# A nanobody against a DUF2190 family protein from Ottowia

The surface that the nanobody covered was a patch of strands bordered by loops rich in glycine and alanine. Much of it offered exposed backbone and small nonpolar side chains, with a few charged residues among them. It belonged to a DUF2190 family protein from an unclassified Ottowia, and the sequence used may be one domain of that protein.

Target sequence: MSALIPTVAHRGARNAATIELLDDGPGQAAIHLYESAGGALLAVRKLKKPCGILNAAGQIALQQADEDDLIAAGGDAAHGELVSASGVSVGEGSVTDGAGSGVFKLVSGTTLIAGGVLRLVEPALLG

Starting nanobody (VHH) sequence: QVQLVESGGGLVQAGGSLRLSCAASGFTISSNSVAWYRQAPGKEREWVAAISRDGSYTKYADSVKGRFTISRDNAKNTVYLQMNSLKPEDTAVYYCYVYAGFDYWGQGTQVTVSA

Backbone model:
């Protein structure tokens, strides 16, 4: 079965709703990083508000917050979770370095070191 | 309003034990992974331990492995840190931490380990 292939306008409309869901709350949306699904939190990568802007293809370009935010003492990130500005889980995906095919791609590789810098490769695209 | 309150700190001799509690109010802690951090005077805050939402996965800093145990009782909306075989270098203010749209830190509980 073939999936519906949305137009750019339709993709943009769906992704605008995703941005609204993520930004819905008093705080900031963020990506939570784990070693595995159901694992313990290693780090939080905060997003700006708005957490994303739509590009010309109707995808979300995530807007990373300015704070330096690596809090974990160490660990290997493999799983990421999008969490809204109210703390509600919105979606999840794999984590890789920039050469991999993960939903979330990390600049300095997936081994997190306490005191290190946590950044996504830009553009960080969803949708 | 969201609050985390640590308790159970105190003065203890080296080799002793303490059990810290982190009680959550204003939200259900079972929706979140929880971490313990500590900060010694003049030092940066350092991560100590973390526990997954359902308690099935735990992780520890190398400096505390085998001595500290993190656990949770989601029915009581509380996370614990059992600290055994305490050393003077464990002296610090201990904080629990959750991210749920904001960084939520408790006010901290002082642990002092005398030689």
């Amino acid at each position: 079965m073939s999936a519906l292939i949305p137009t750019v306008a339709h993709r943009g409309a769906r992704n605008a709703a995703t941005i609204e869901l993520l930004d819905d709350g008093p705080g900031q949306a963020a990506i939570h990083l784990y070693e595995s699904a159901g694992g313990a939190l290693l780090a939080v990568r905060k997003l700006k508000k708005p957490c994303g802007i739509l590009n010309a293809a109707g995808q979300i370009a995530l807007q990373q917050a300015d704070e330096d935010d690596l809090i974990a003492a160490g660990g290997d990130a493999a799983h990421g979770e999008l969490v809204s500005a109210s703390g509600v889980s919105v979606g999840e995906g794999s984590v890789t370095d920039g050469a991999g095919s993960g939903v979330f791609k990390l600049v300095s590789g997936t081994t997190l070191i306490a005191g290190g810098v946590l950044r996504l490769v830009e553009p960080a695209l969803l949708g | 309003q969201v609050q985390l309150v640590e308790s159970g700190g105190g003065l203890v001799q080296a080799g002793g034990s303490l059990r810290l509690s982190c009680a959550a109010s204003g939200f259900t802690i079972s929706s979140n992974s929880v971490a313990w951090y500590r900060q010694a005077p003049g030092k940066e805050r350092e991560w100590v331990a973390a526990i997954s939402r359902d308690g099935s996965y735990t992780k520890y800093a190398d400096s505390v492995k085998g001595r500290f145990t993190i656990s949770r009782d989601n029915a009581k909306n509380t996370v614990y840190l059992q600290m055994n075989s305490l050393k003077p270098e464990d002296t610090a203010v201990y904080y629990c931490y959750v991210y749920a749209g904001f960084d939520y830190w408790g006010q901290g509980t002082q642990v002092t380990v005398s030689a």

Residues are numbered sequentially along each chain, not by an antibody scheme. Every structure and binding outcome here came from computation, and none was measured. Each mutant carried one edit to the binder and was compared with the template, meaning the best design up to that point.

## Small side chains across the three CDRs

The first mutant carried A50I in CDR2, where the binder's alanine only grazed the target's A40 and L41. With A50I present, the binder's hold on the target was predicted to loosen greatly. The mutant could not be placed reliably on the target, so there were no new contacts to read. Isoleucine adds nonpolar surface, but its branched side chain may have been too bulky for the space.

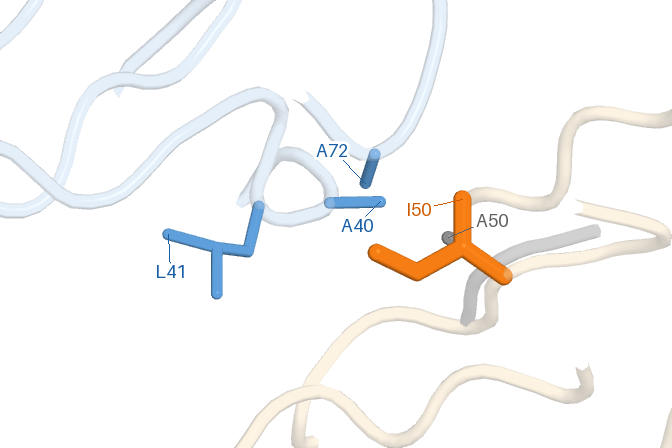
A50I beside the target's A40, L41 and A72, with the old side chain gray, the new one orange and target residues blue, as in all the close-ups. The close-ups each come from a single predicted structure, whose polar contacts are dashed; the discussion ignores those that don't recur across predictions.

G101I changed a CDR3 glycine whose backbone formed a hydrogen bond with the backbone of the target's Q28. Compared with the template, it produced far looser predicted binding, and no dependable binding mode emerged. A bond between backbones needs the chains to come close, and a large side chain could have held them apart or reshaped the loop.

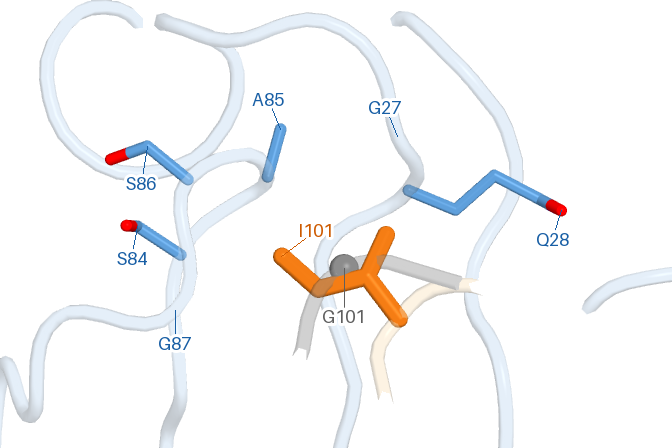
G101I with the target's G27, Q28 and S84 through G87.

In CDR1, S33N replaced a serine that rested against the target's A40 and L41 and hydrogen-bonded to the L41 backbone. The model expected binding to fall steeply and could not settle on a complex. Asparagine also forms hydrogen bonds, but its polar atoms lie farther from the main chain, so it probably could not reproduce serine's short link.

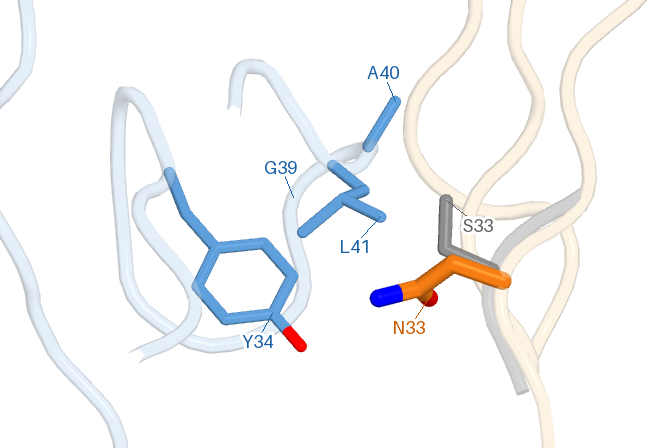
S33N laid onto the template's pose, near the target's Y34, G39, A40 and L41.

G101A returned to the glycine bonded to the target's Q28 backbone, this time adding only a methyl group. When it was introduced into the template, predicted binding was severely weakened, again without a credible placement. Since alanine and isoleucine fared alike, the site seemed to require glycine itself, either for lack of room or for backbone angles that other residues adopt poorly.

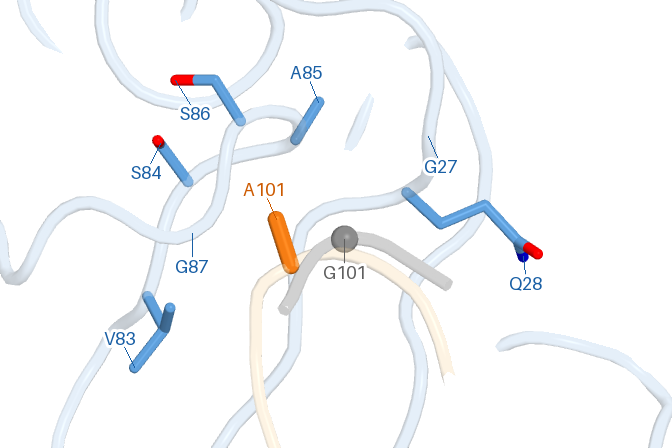
G101A laid onto the template's pose, near the target's G27, Q28 and V83 through G87.

## Light contacts with the target's G39, A40 and V44

Next came I51L, at a CDR2 isoleucine that just brushed the target's A40. Predicted affinity worsened sharply, and the mutant's position on the target was uncertain. So faint a contact did not explain this. One possibility was that isoleucine, which branches next to the backbone, supported the shape of CDR2 in a way that leucine could not.

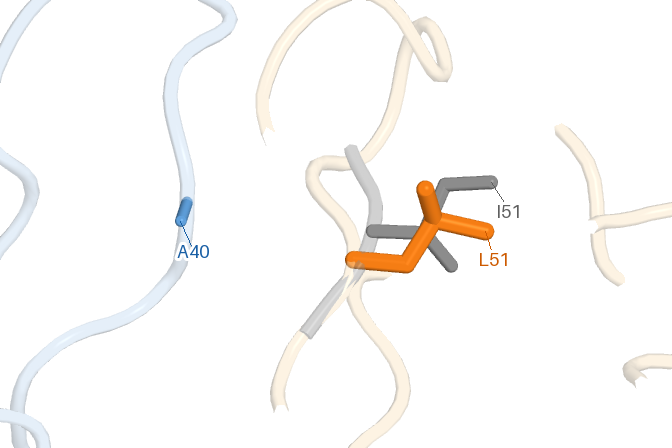
I51L and the target's A40.

Y97H altered a tyrosine at the base of CDR3 that made only glancing contact with the target's V44. In terms of predicted binding, it was a long step backward from the template, with no trustworthy complex to inspect. Here too the contacts gave little explanation. The smaller, more polar histidine may have supported CDR3 or the neighboring binder surface less well.

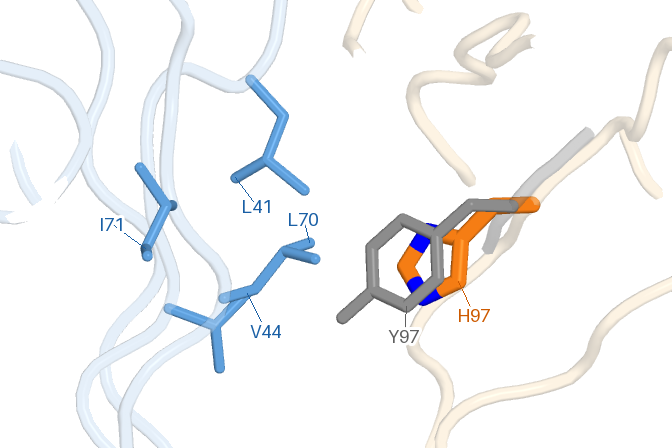
Y97H among the target's L41, V44, L70 and I71.

S52Y put an aromatic ring in place of a CDR2 serine that lay against the target's G39. With this edit, the binder's grip was expected to slacken drastically, and the model found no convincing way to dock it. A target glycine lets a partner come right up to its backbone, which likely left no space for tyrosine.

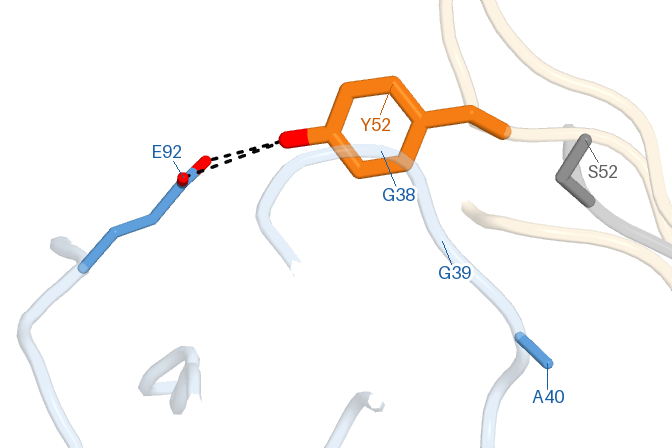
S52Y with the target's G38, G39, A40 and E92.

## Around the target's L41 and the neighboring strands

S33H revisited the CDR1 serine that touched the target's A40 and L41 and bonded to the L41 backbone. Relative to the template, it gave looser predicted binding, though the drop was milder than with asparagine. The histidine hydrogen-bonded to the target's Y34 and leaned on Y34 and L41, but the backbone bond and the A40 contact were gone. Elsewhere, the binder's S52 lost touch with the target's G39, and its K59 with the target's L42. The ring appeared to have found a new partner at the cost of shifting CDR2 away.

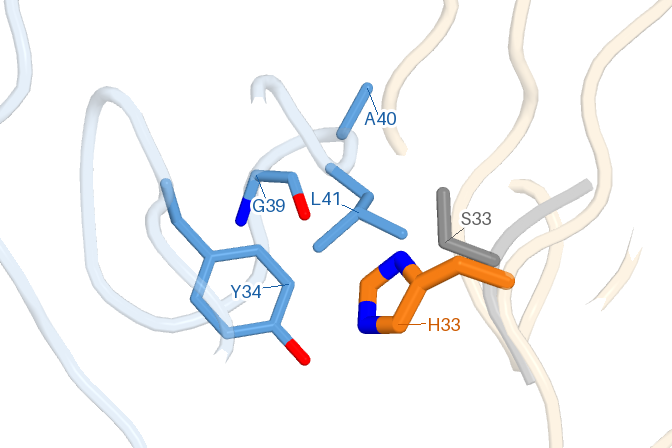
S33H next to the target's Y34, G39, A40 and L41.

Y99F removed the hydroxyl from a CDR3 tyrosine that hydrogen-bonded to the target's Q28 backbone and lay across A30, H32, V44 and K46. The model expected binding to hold about steady, and the edit was not carried forward. Phenylalanine kept the packing and gave up the hydrogen bond. That bond evidently added little, perhaps because water could satisfy the same groups.

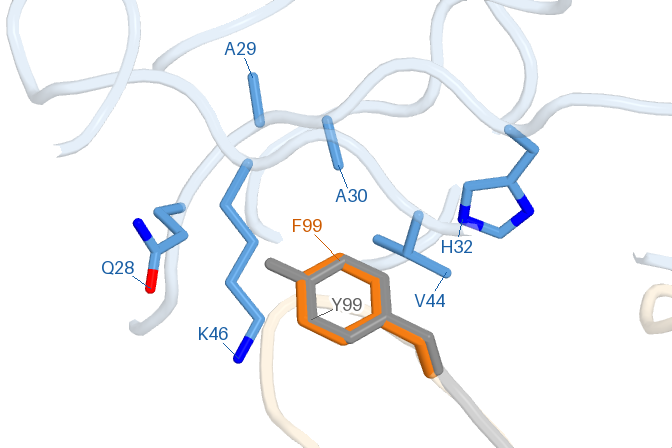
Y99F over the target's Q28, A30, H32, V44 and K46.

S33Q offered a longer, flexible amide in place of the serine that met the target's A40 and bonded to the backbone of L41. When it entered the template, modelled binding was greatly weakened, and no reliable arrangement of the two proteins was found. Asparagine, histidine and glutamine are all polar and all larger than serine, which suggested that hydrogen-bonding ability was not enough without serine's short reach.

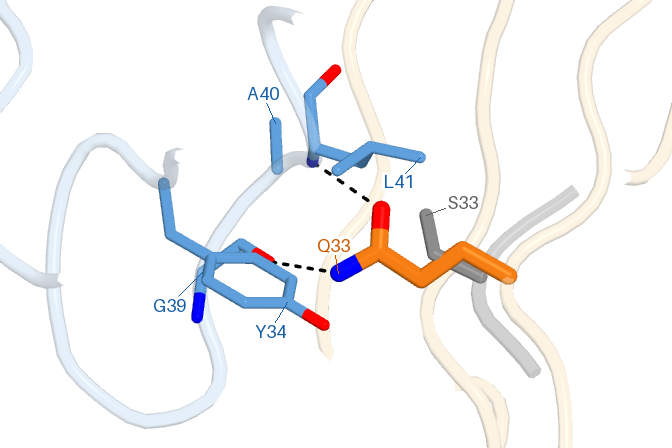
S33Q and the target's Y34, G39, A40 and L41.

## CDR2 along the target's E35 to L41 loop

The following mutant carried Y57K. This CDR2 tyrosine hydrogen-bonded to the target's E35 and sat against G39 and A40. Predicted affinity improved, and the mutant became the template. The lysine stayed in contact with G39, gave up E35 and A40, and formed hydrogen bonds to the target's S36 and the backbone of A37. A flexible chain with a hydrogen-bond donor at its tip may have followed this loop better than a rigid ring. Although E35 is acidic, no salt bridge from the new lysine was seen.

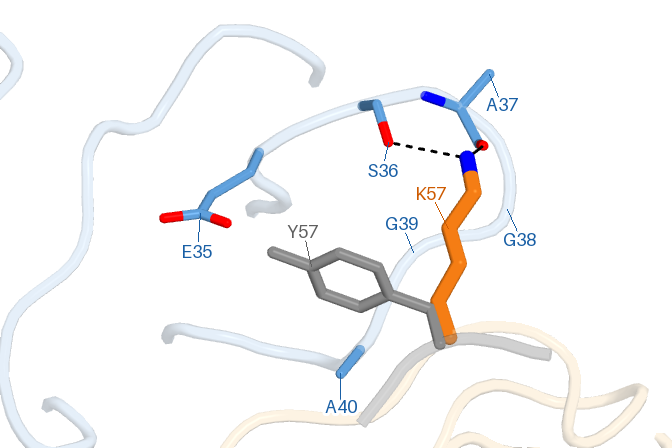
Y57K along the target's loop from E35 to A40.

S52I, made on the template containing K57, changed the serine that abutted the target's G39. For predicted binding it was a major setback, and the model could not position the binder with any certainty. An aliphatic side chain had now fared as badly as an aromatic one, pointing to bulk as the likely problem.

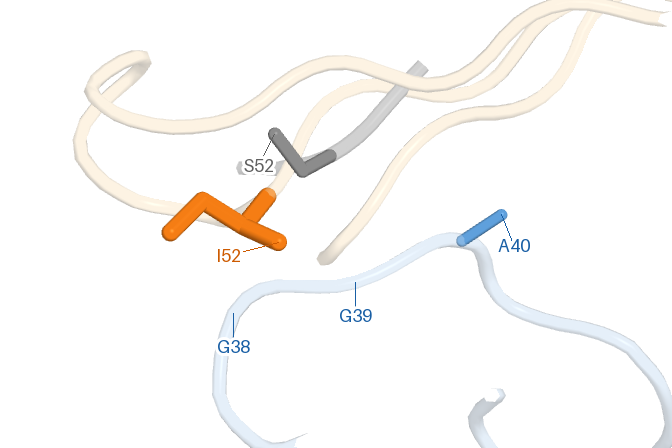
S52I facing the target's G38, G39 and A40.

A50P replaced the alanine that lightly touched the target's A40 and L41. Provided A50P was present, the binder's hold was predicted to tighten, and the edit joined Y57K in the template. Proline nestled against the target's A40 and A73, while the binder's framework residue Y37 gained a hydrogen bond to the backbone of the target's I71. Unlike isoleucine, proline folds its carbons back into a compact ring. It may have filled the gap between the two target loops without crowding them, and it may also have stiffened the binder's backbone.

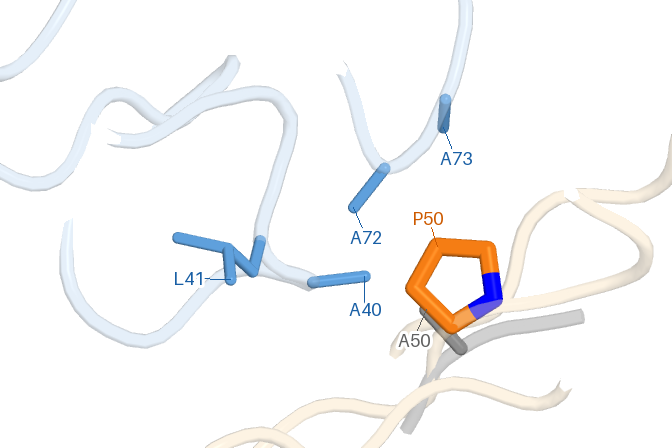
A50P between the target's A40, L41, A72 and A73.

## The flanks of CDR2 and the contact with the target's H32

K59N changed a CDR2 lysine that, in the updated template, formed a salt bridge with the target's E35, hydrogen-bonded to the G74 backbone and lay along E35, L42 and A73. Set against that template, it produced much looser predicted binding and no dependable complex. Asparagine is short and neutral, so it could not supply the salt bridge and probably could not span both target loops. This edit did not separate the value of charge from that of length.

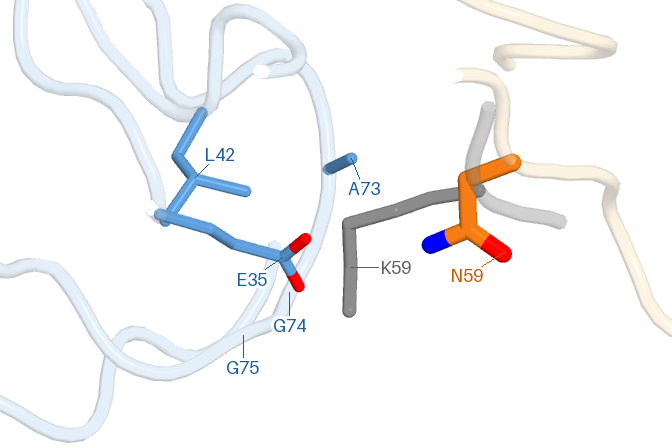
K59N with the target's E35, L42, A73, G74 and G75.

I51V shortened the isoleucine that skimmed the target's A40. The model expected binding to stay about level, and the template kept its isoleucine. Valine made the same faint contact with A40. It shares isoleucine's branch next to the backbone, which leucine lacks, so shape within the binder plausibly mattered more here than contact with the target.

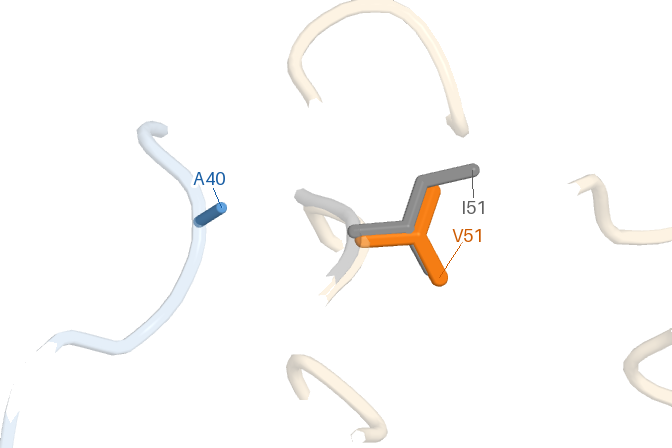
I51V near the target's A40.

S52A took the hydroxyl off the serine lying against the target's G39. When it was introduced, predicted binding was left essentially unchanged, and the edit was not retained. Alanine still contacted G39. Alongside the tyrosine and isoleucine results, this implied that the position needed a small side chain and that the hydroxyl was dispensable.

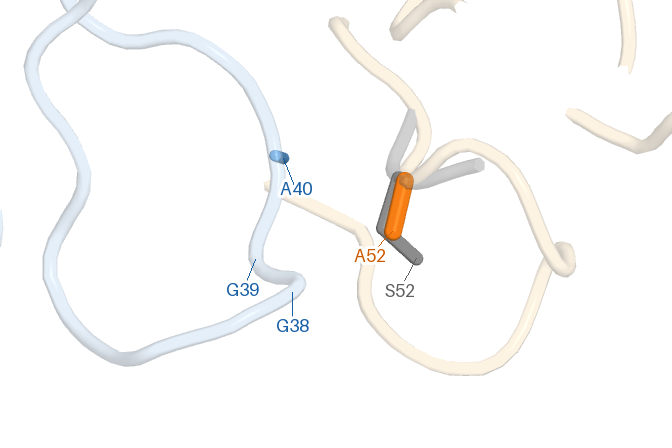
S52A against the target's G38, G39 and A40.

Y99N replaced the CDR3 tyrosine that covered the target's A30, H32, V44 and K46 and bonded to the Q28 backbone. Predicted affinity rose, and the edit was carried into the template. Asparagine hydrogen-bonded to the target's H32 and touched H32 and V44, letting go of Q28, A30 and K46. Since phenylalanine had only matched tyrosine, the gain may have come from the direct bond to H32 or from shedding the ring's bulk. Either way, covering less of the target had not been a handicap.

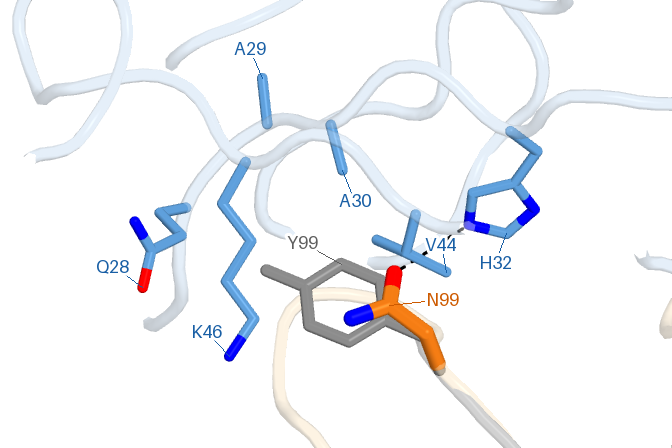
Y99N over the target's Q28, A30, H32, V44 and K46.

## What this target wants from a binder

The best design combined A50P, Y57K and Y99N. It was predicted to bind far better than the starting nanobody, and its interface was modelled with confidence.

Final nanobody sequence: QVQLVESGGGLVQAGGSLRLSCAASGFTISSNSVAWYRQAPGKEREWVAPISRDGSKTKYADSVKGRFTISRDNAKNTVYLQMNSLKPEDTAVYYCYVNAGFDYWGQGTQVTVSA

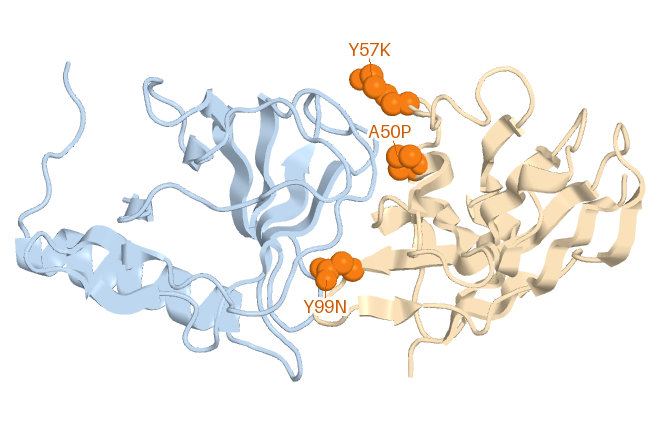
The whole final complex, with the target pale blue, the binder pale orange and the side chains that differ from the start as orange spheres.

The predictions favored small residues wherever the binder approached the target's loops closely. That meant glycine at binder position 101 for the backbone bond to Q28, serine at 33 for the bond to the L41 backbone, and serine or alanine at 52 against G39. At 50 they favored a compact proline, which in the final complex touched the target's A40, L41 and A73.

Among the polar contacts, they favored lysine at binder position 59, reaching the target's E35 and G74, and asparagine at 99, bonded to H32. Lysine was also preferred to tyrosine at 57, although only its G39 contact remained in the final complex, leaving the importance of its earlier hydrogen bonds uncertain.

Several other contacts were never tested by an edit. The binder's R53 and D103 formed salt bridges with the target's E81 and K46, respectively, and its F102 rested on P26 and G27. The framework aromatics Y37, W47 and W105 covered the target's loop from L70 to A73.

The predictions argued against any side chain at binder position 101, anything larger than serine at 33 or 52, isoleucine at 50, and trading the long, charged K59 for a short, neutral residue. They also warned against treating a lightly touching residue as free to change: position 51 favored isoleucine or valine over leucine, and position 97 favored tyrosine over histidine.